Scientist: Which surface does this minibinder cover on its target, a peptidase C51 domain-containing protein from a viral metagenome?

The target sequence is MGVAEVPSLMSASVDVARGQVGVREDPLNSNEGPQVDAYLRSVGMAPGLAWCAAFCYWCIREAWWWDHFGQDPPFIRTAWTPSIWSWAQGQGLEYWASPTDVHLGREVPDGALFLLHGSVEGVRRVNHVGFVAHLDVQRATIGTVEGNTNPAGSREGGGVYERERPLQDVYRFVMYGAGATGQQGAF

The starting binder is MSEYAFNIDNEEEYKKALEIVEKAKSQSKSKKELYKKFVVLMSSADSSINVENIAVYLYSLELQK

Co-folded model of the target and the binder:
Amino acid sequence: MGVAEVPSLMSASVDVARGQVGVREDPLNSNEGPQVDAYLRSVGMAPGLAWCAAFCYWCIREAWWWDHFGQDPPFIRTAWTPSIWSWAQGQGLEYWASPTDVHLGREVPDGALFLLHGSVEGVRRVNHVGFVAHLDVQRATIGTVEGNTNPAGSREGGGVYERERPLQDVYRFVMYGAGATGQQGAF
Amino acid sequence: MSEYAFNIDNEEEYKKALEIVEKAKSQSKSKKELYKKFVVLMSSADSSINVENIAVYLYSLELQK
Repeated sequence: MGVAEVPSLMSASVDVARGQVGVREDPLNSNEGPQVDAYLRSVGMAPGLAWCAAFCYWCIREAWWWDHFGQDPPFIRTAWTPSIWSWAQGQGLEYWASPTDVHLGREVPDGALFLLHGSVEGVRRVNHVGFVAHLDVQRATIGTVEGNTNPAGSREGGGVYERERPLQDVYRFVMYGAGATGQQGAF
Repeated sequence: MSEYAFNIDNEEEYKKALEIVEKAKSQSKSKKELYKKFVVLMSSADSSINVENIAVYLYSLELQK
């Protein structure tokens, strides 16, 4: 039992993301807004792009800067969600847990990224990313914090939201802060 | 100040990224079409992460026009 505990990068990053819940696009559904633009700026991009990847980078950088001010976080700086997946595979950070796996005790840690596939003109590829906020083992769902989303029935437009998603809808997870990155964060 | 998320000095990768964006533009009559063509071309290009980042940057400039 340690006298002081240092949160993992993943846990710290989703805490930052929770603090962003309520950020909204302005104009409605525009991919723009003062804070949305800041997410995109953090990855070197102009306003108006899809921004879920930028949101994740921004949160991870903010968490990283708490102990490593001004240094690049150990995470890919990109607005392009397929690049996150390519990077994760190249780093050996890919992770998966089915509903059956979690019922048998496999964990999905808070702050891991989840990826969704989607299709554009018949081409399937990673098209969305967000943070796992918690795992509900009995329901085989994850609570999430995500940017660039608009839950069904919301009249507030796209923004940063907490959502719930079935595990079966998740393509893969990314364990960007497991172990090795925590050692860098323990300075 | 605001630094690129990628190595823009790599001339060969910059040209590859530019080719993707210019091809998407040539196939598009609207920003909606540009988005769709860009995504399809990026997905088929099998490009390095640096090429992808440069291409997204160049695409983002087209959205501002």

Colleague: It covers a patch made largely of loops. The binder's second helix lies against target Val120, Glu121 and Val123, its third runs from target Ser83 past Trp80 to Met45 and Leu49, and its N-terminal loop meets target Arg77. None of these binders has been made or tested, so all structures and outcomes are predictions.

Scientist: What do lysine in place of Glu52 and arginine in place of Leu63 do to the binder?

Colleague: They severely impair predicted binding, leaving no reliable pose. Glu52 lay against target Trp80 and hydrogen-bonded to Ser83, while Leu63 touched target Leu49. Positive charge may suit these greasy neighbours poorly, but either edit could be responsible.

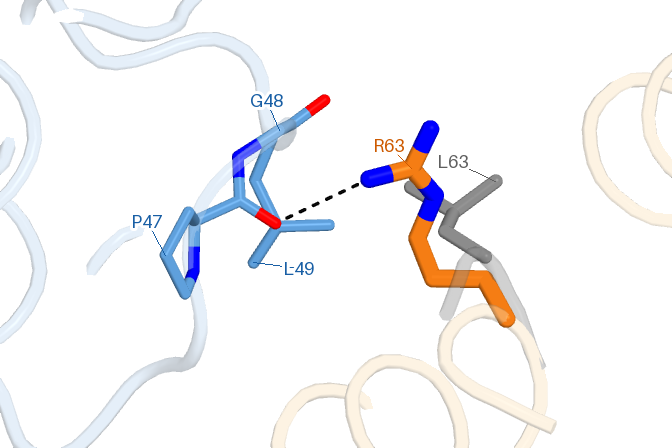
Arginine in place of Leu63 near target Pro47, Gly48 and Leu49, with the old side chain gray, the new one orange and target residues blue. The close-ups each come from a single predicted structure, whose polar contacts are dashed; only those that persist from model to model count as bonds in the text.

Scientist: Rank alanine in place of Lys36, with aspartate in place of Asn53, against the parent sequence.

Colleague: The parent is predicted to bind far more strongly. Ala36 loses target Val120. Asp53 keeps the hydrogen bond to target Thr78 and adds Ser83, but loses the Arg77 backbone, perhaps because aspartate lacks asparagine's donor group. Binder Val39 also leaves target Trp80 and Arg125.

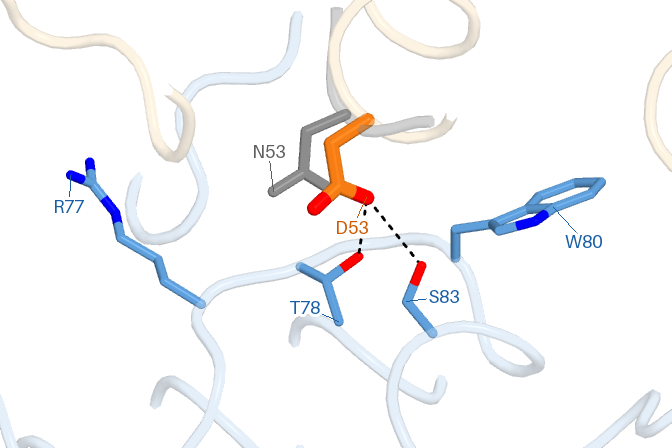
Aspartate in place of Asn53, with target Arg77, Thr78, Trp80 and Ser83.

Scientist: Is the binder stickier with phenylalanine in place of Leu34, glutamate in place of Tyr35, leucine in place of Glu52 and arginine in place of Gln64?

Colleague: Yes, it is predicted to be stickier, and this becomes the parent sequence. Leu52 gives up the hydrogen bond to target Ser83 but offers Trp80 a nonpolar partner. Where Gln64 touched target Ala46, Arg64 hydrogen-bonds to the Pro47 backbone. Binder Val40 gains target Val120 and Glu121. Phe34 and Glu35 make no lasting contact, though credit cannot be divided.

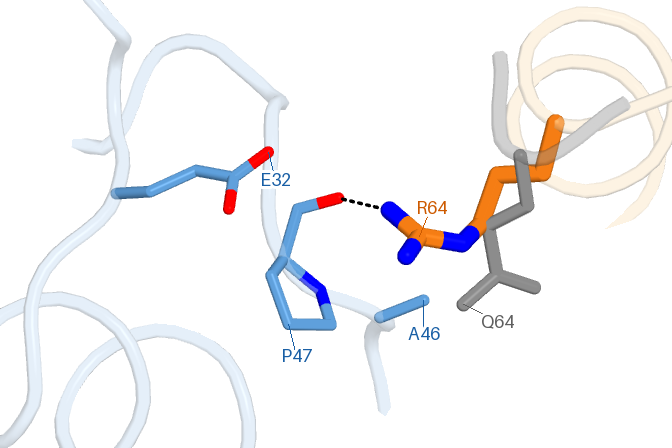
Arginine in place of Gln64, with target Glu32, Ala46 and Pro47.

Scientist: Any penalty from tyrosine in place of Met1 and valine in place of Met42?

Colleague: Yes, a large predicted penalty, with no dependable placement. Met1 touched target Asp72 and Arg77, and Met42 rested on target Trp80. Valine may be too short to reach that ring, though the tyrosine could also matter.

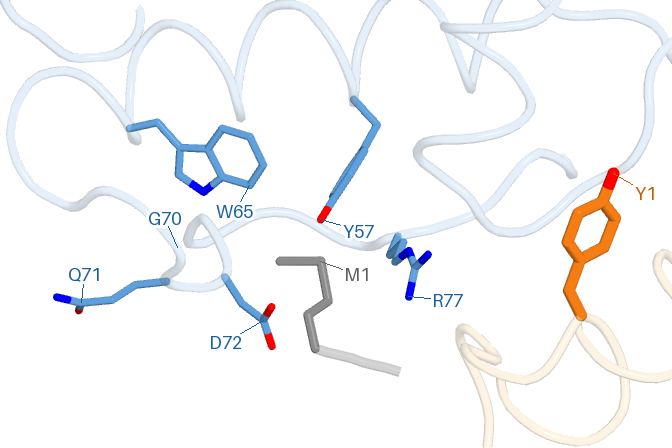
Tyrosine in place of Met1, overlaid on the parent's pose near target Asp72 and Arg77.

Scientist: How do aspartate in place of Glu3 and phenylalanine in place of Val56 affect binding?

Colleague: They impair it in the model. Asp3 preserves the backbone hydrogen bond to target Arg77. Val56 touched target Met45, and Phe56 adds Leu49, Ala79 and Trp80. The contacts don't explain the decline, so touching more need not mean fitting better.

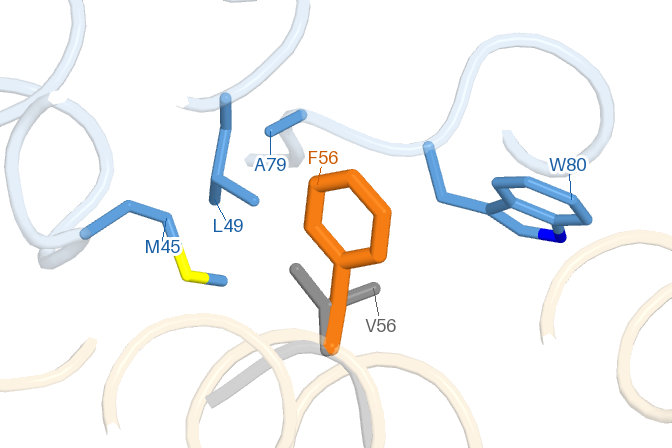
Phenylalanine in place of Val56, with target Met45, Leu49, Ala79 and Trp80.

Scientist: Which binds more strongly, the parent or a variant with methionine in place of Ile49 and histidine in place of Tyr59?

Colleague: The parent, by a wide predicted margin; the variant's position is unresolved. Ile49 sat against target Ile76, and Tyr59 against target Leu49. A smaller, more polar ring might cover that leucine poorly, but methionine's share is unknown.

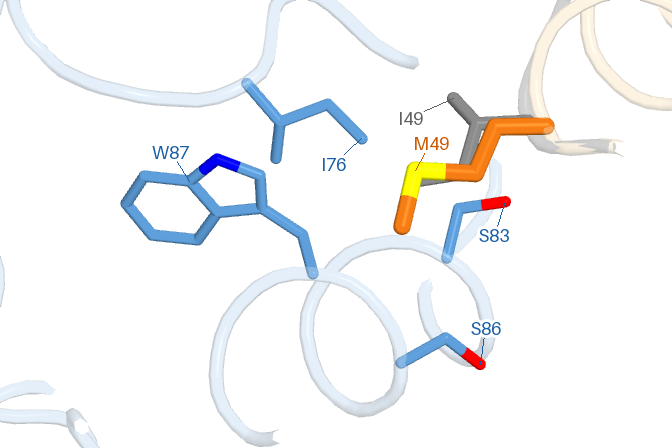
Methionine in place of Ile49, with target Ile76, Ser83, Ser86 and Trp87.

Scientist: Does it get stickier with phenylalanine in place of Tyr4, arginine in place of Lys37 and of Tyr57, and lysine in place of Ser60?

Colleague: No, it is predicted to be much less sticky, without a trustworthy pose. Tyr4 had no stable contact, and Lys37 formed a salt bridge with target Glu121. Tyr57 and Ser60 faced target Met45 and Leu49, nonpolar residues that plausibly make poor partners for the new charges.

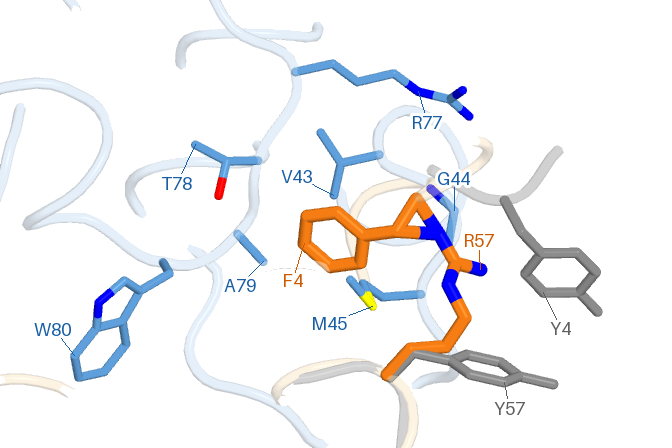
Arginine in place of Tyr57 and phenylalanine in place of Tyr4, overlaid on the parent's pose near target Met45 and Arg77.

Scientist: Is there a cost to tyrosine in place of Leu63 and isoleucine in place of Arg64?

Colleague: Yes, the computed cost is heavy. Position 63 swaps a faint contact with target Leu49 for one with Gly48. Isoleucine's side chain cannot hydrogen-bond to the target Pro47 backbone as arginine did, and only grazes Ala46 and Pro47, which may loosen this end of the helix.

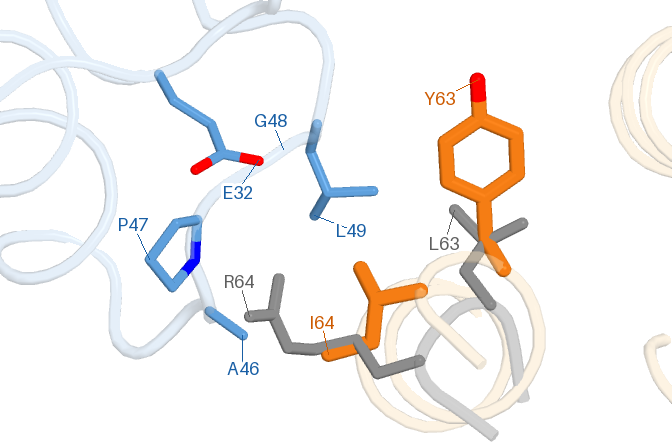
Isoleucine in place of Arg64 and tyrosine in place of Leu63, with target Ala46, Pro47, Gly48 and Leu49.

Scientist: Explain the effect of tryptophan in place of Tyr4, arginine in place of Lys37, glycine in place of Val39 and valine in place of Ile49.

Colleague: Predicted binding drops sharply, and no convincing complex emerges. Val39 touched target Trp80, Val120 and Arg125; glycine removes that side chain and tends to destabilize helices. That is one candidate cause, alongside changes to the residues facing target Glu121 and Ile76.

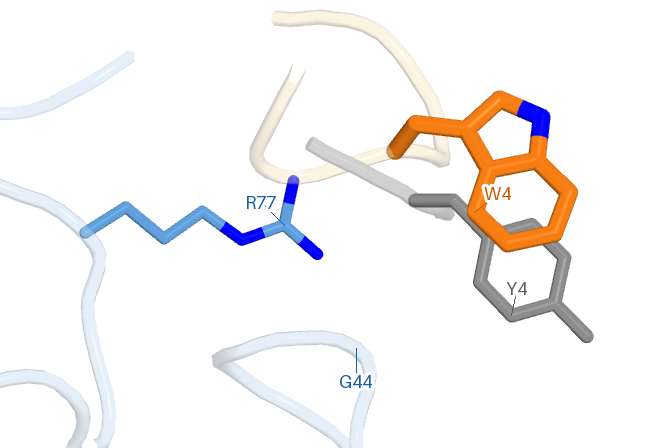
Tryptophan in place of Tyr4, with target Gly44 and Arg77.

Scientist: How does histidine in place of Lys37, with methionine in place of Leu63, compare with the parent?

Colleague: The parent appears far stronger in the prediction. Shorter and mostly uncharged, His37 loses the salt bridge to target Glu121, and Met63 loses the light touch on target Leu49. Binder Lys36 and Val40 also slip off target Val120, suggesting the bridge helps position the second helix.

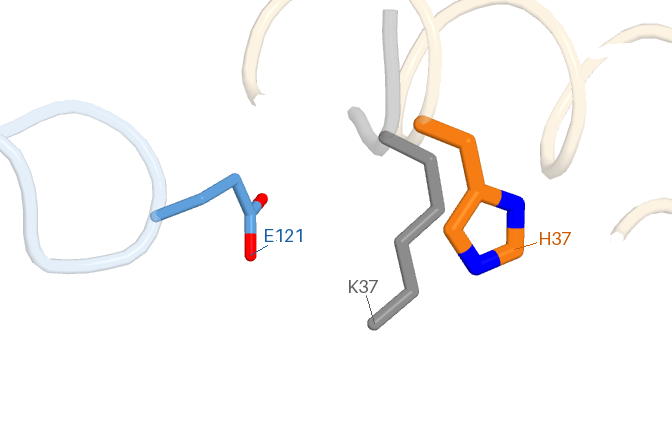
Histidine in place of Lys37, with target Glu121.

Scientist: Would tyrosine in place of Val39, phenylalanine in place of Val56 and of Tyr57, and leucine in place of Tyr59 make it stickier?

Colleague: No, far less sticky, as modelled. Tyr39 keeps target Trp80 but loses Val120 and Arg125, and Leu59 only brushes target Leu49. Both phenylalanines touch target Met45, with Phe56 again reaching further. A new salt bridge from binder Arg64 to target Glu32 apparently fails to compensate.

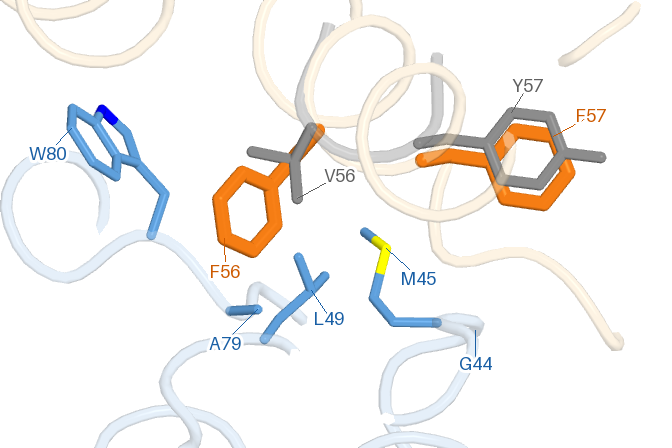
Phenylalanine in place of Val56 and of Tyr57, with target Met45, Leu49, Ala79 and Trp80.

Scientist: Any penalty from aspartate in place of Ser2 and valine in place of Glu3?

Colleague: Essentially none is predicted, and no bonus either, so the parent stays. Both positions lose backbone hydrogen bonds to target Arg77, which suggests those bonds contribute little.

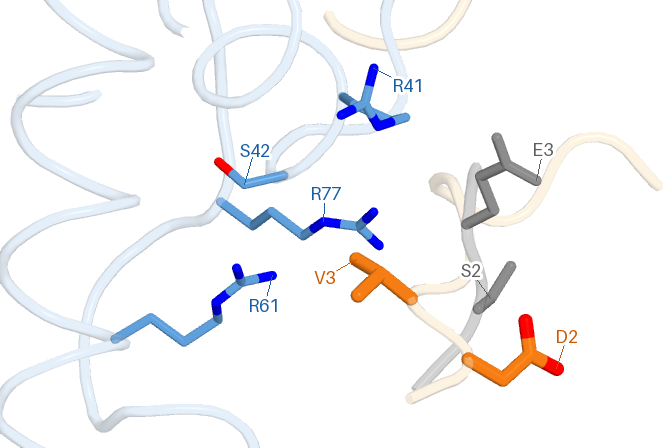
Valine in place of Glu3 and aspartate in place of Ser2, with the parent overlaid on the new pose near target Arg61 and Arg77.

Scientist: What happens to binding with tyrosine in place of Ser2 and aspartate in place of Ser60?

Colleague: It is greatly impaired in the model, and the pose is uncertain. Ser2's bond to target Arg77 seemed dispensable, though tyrosine adds bulk. Ser60 lay against target Leu49, where a charge may be costly, as the earlier lysine also hinted.

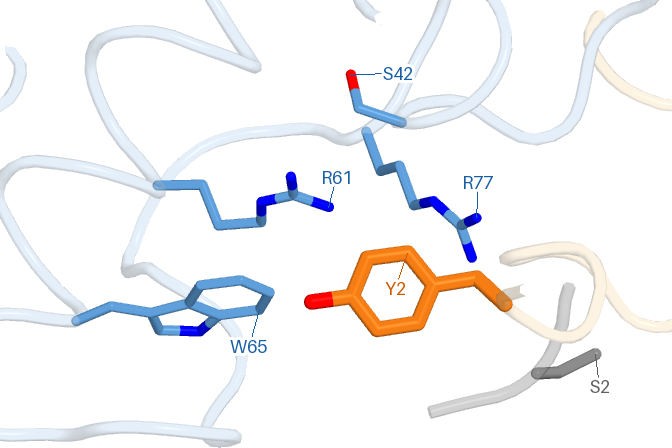
Tyrosine in place of Ser2, overlaid on the parent's pose near target Arg61, Trp65 and Arg77.

Scientist: Rank tyrosine in place of Met1, phenylalanine in place of Met42, aspartate in place of Ser43 and valine in place of Tyr57 against the parent.

Colleague: The parent is expected to bind much more strongly, and the variant finds no clear position. Met42, Ser43 and Tyr57 touched target Trp80, Arg125 and Met45, respectively. Both smaller and larger replacements for Met42 have now fared badly, but always alongside Tyr1, so the cause stays open.

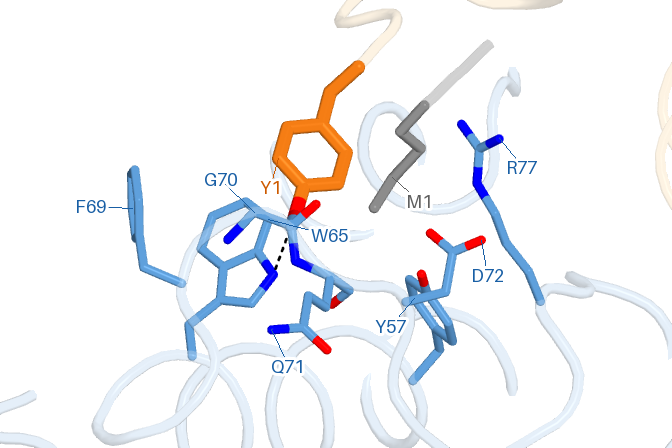
Tyrosine in place of Met1, with target Trp65, Asp72 and Arg77.

Scientist: Do proline in place of Glu11 and histidine in place of Ile49 make the binder stickier?

Colleague: Yes, stickier by prediction, and this becomes the parent sequence. Ile49 touched target Ile76; His49 keeps that and adds Ser83 and Ser86. A polar ring may suit this mixed patch better than the isoleucine, methionine or valine tried there. Pro11, in the first helix, stays off the target but could contribute indirectly.

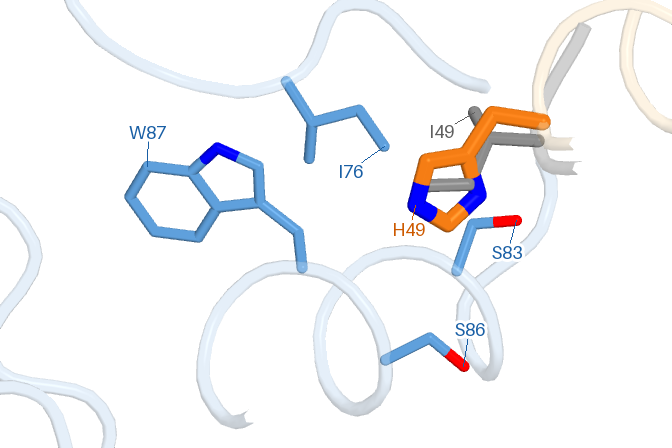
Histidine in place of Ile49, with target Ile76, Ser83, Ser86 and Trp87.

Scientist: Is there a penalty for aspartate in place of Glu3, methionine in place of Ala5, leucine in place of Val39 and lysine in place of Asn53?

Colleague: Yes, a steep predicted one, with no credible pose. Ala5 fitted against target Val43 and Arg77, and Val39 against target Trp80 and Val120, so larger residues may crowd them. Lysine is also unlikely to reproduce Asn53's hydrogen bonds to target Thr78 and the Arg77 backbone.

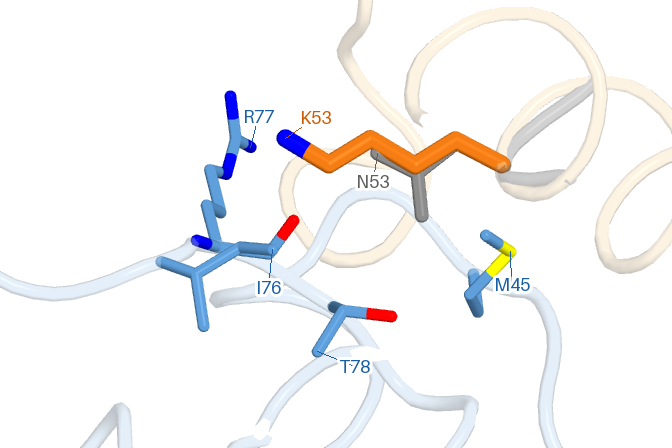
Lysine in place of Asn53, overlaid on the parent's pose near target Ile76, Arg77 and Thr78.

Scientist: Which design comes out best overall?

Colleague: The one carrying Pro11, Phe34, Glu35, His49, Leu52 and Arg64. It is predicted to bind far better than the start, with a confidently modelled interface.

Its sequence is MSEYAFNIDNPEEYKKALEIVEKAKSQSKSKKEFEKKFVVLMSSADSSHNVLNIAVYLYSLELRK

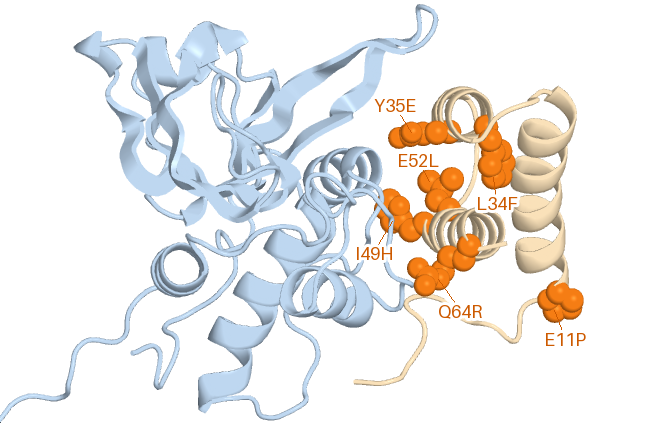
The final complex, with the target pale blue, the binder pale orange and side chains that differ from the start as orange spheres.

Scientist: So what does this target want from a binder?

Colleague: The predictions favor nonpolar cover for target Trp80 and Val120, from binder Val39, Val40, Met42 and Leu52. They favor uncharged partners for target Met45 and Leu49, from binder Val56, Tyr57, Tyr59 and Ser60. The preferred polar contacts are binder Lys37 to target Glu121, Asn53 to target Thr78 and the Arg77 backbone, Arg64 to the target Pro47 backbone, and His49 beside target Ser83 and Ser86.

Every step combines edits, so individual preferences remain inferences. Still, the predictions argue against charge at binder positions 53, 57 and 60, extra bulk at 39 and 56, and giving up Lys37's salt bridge.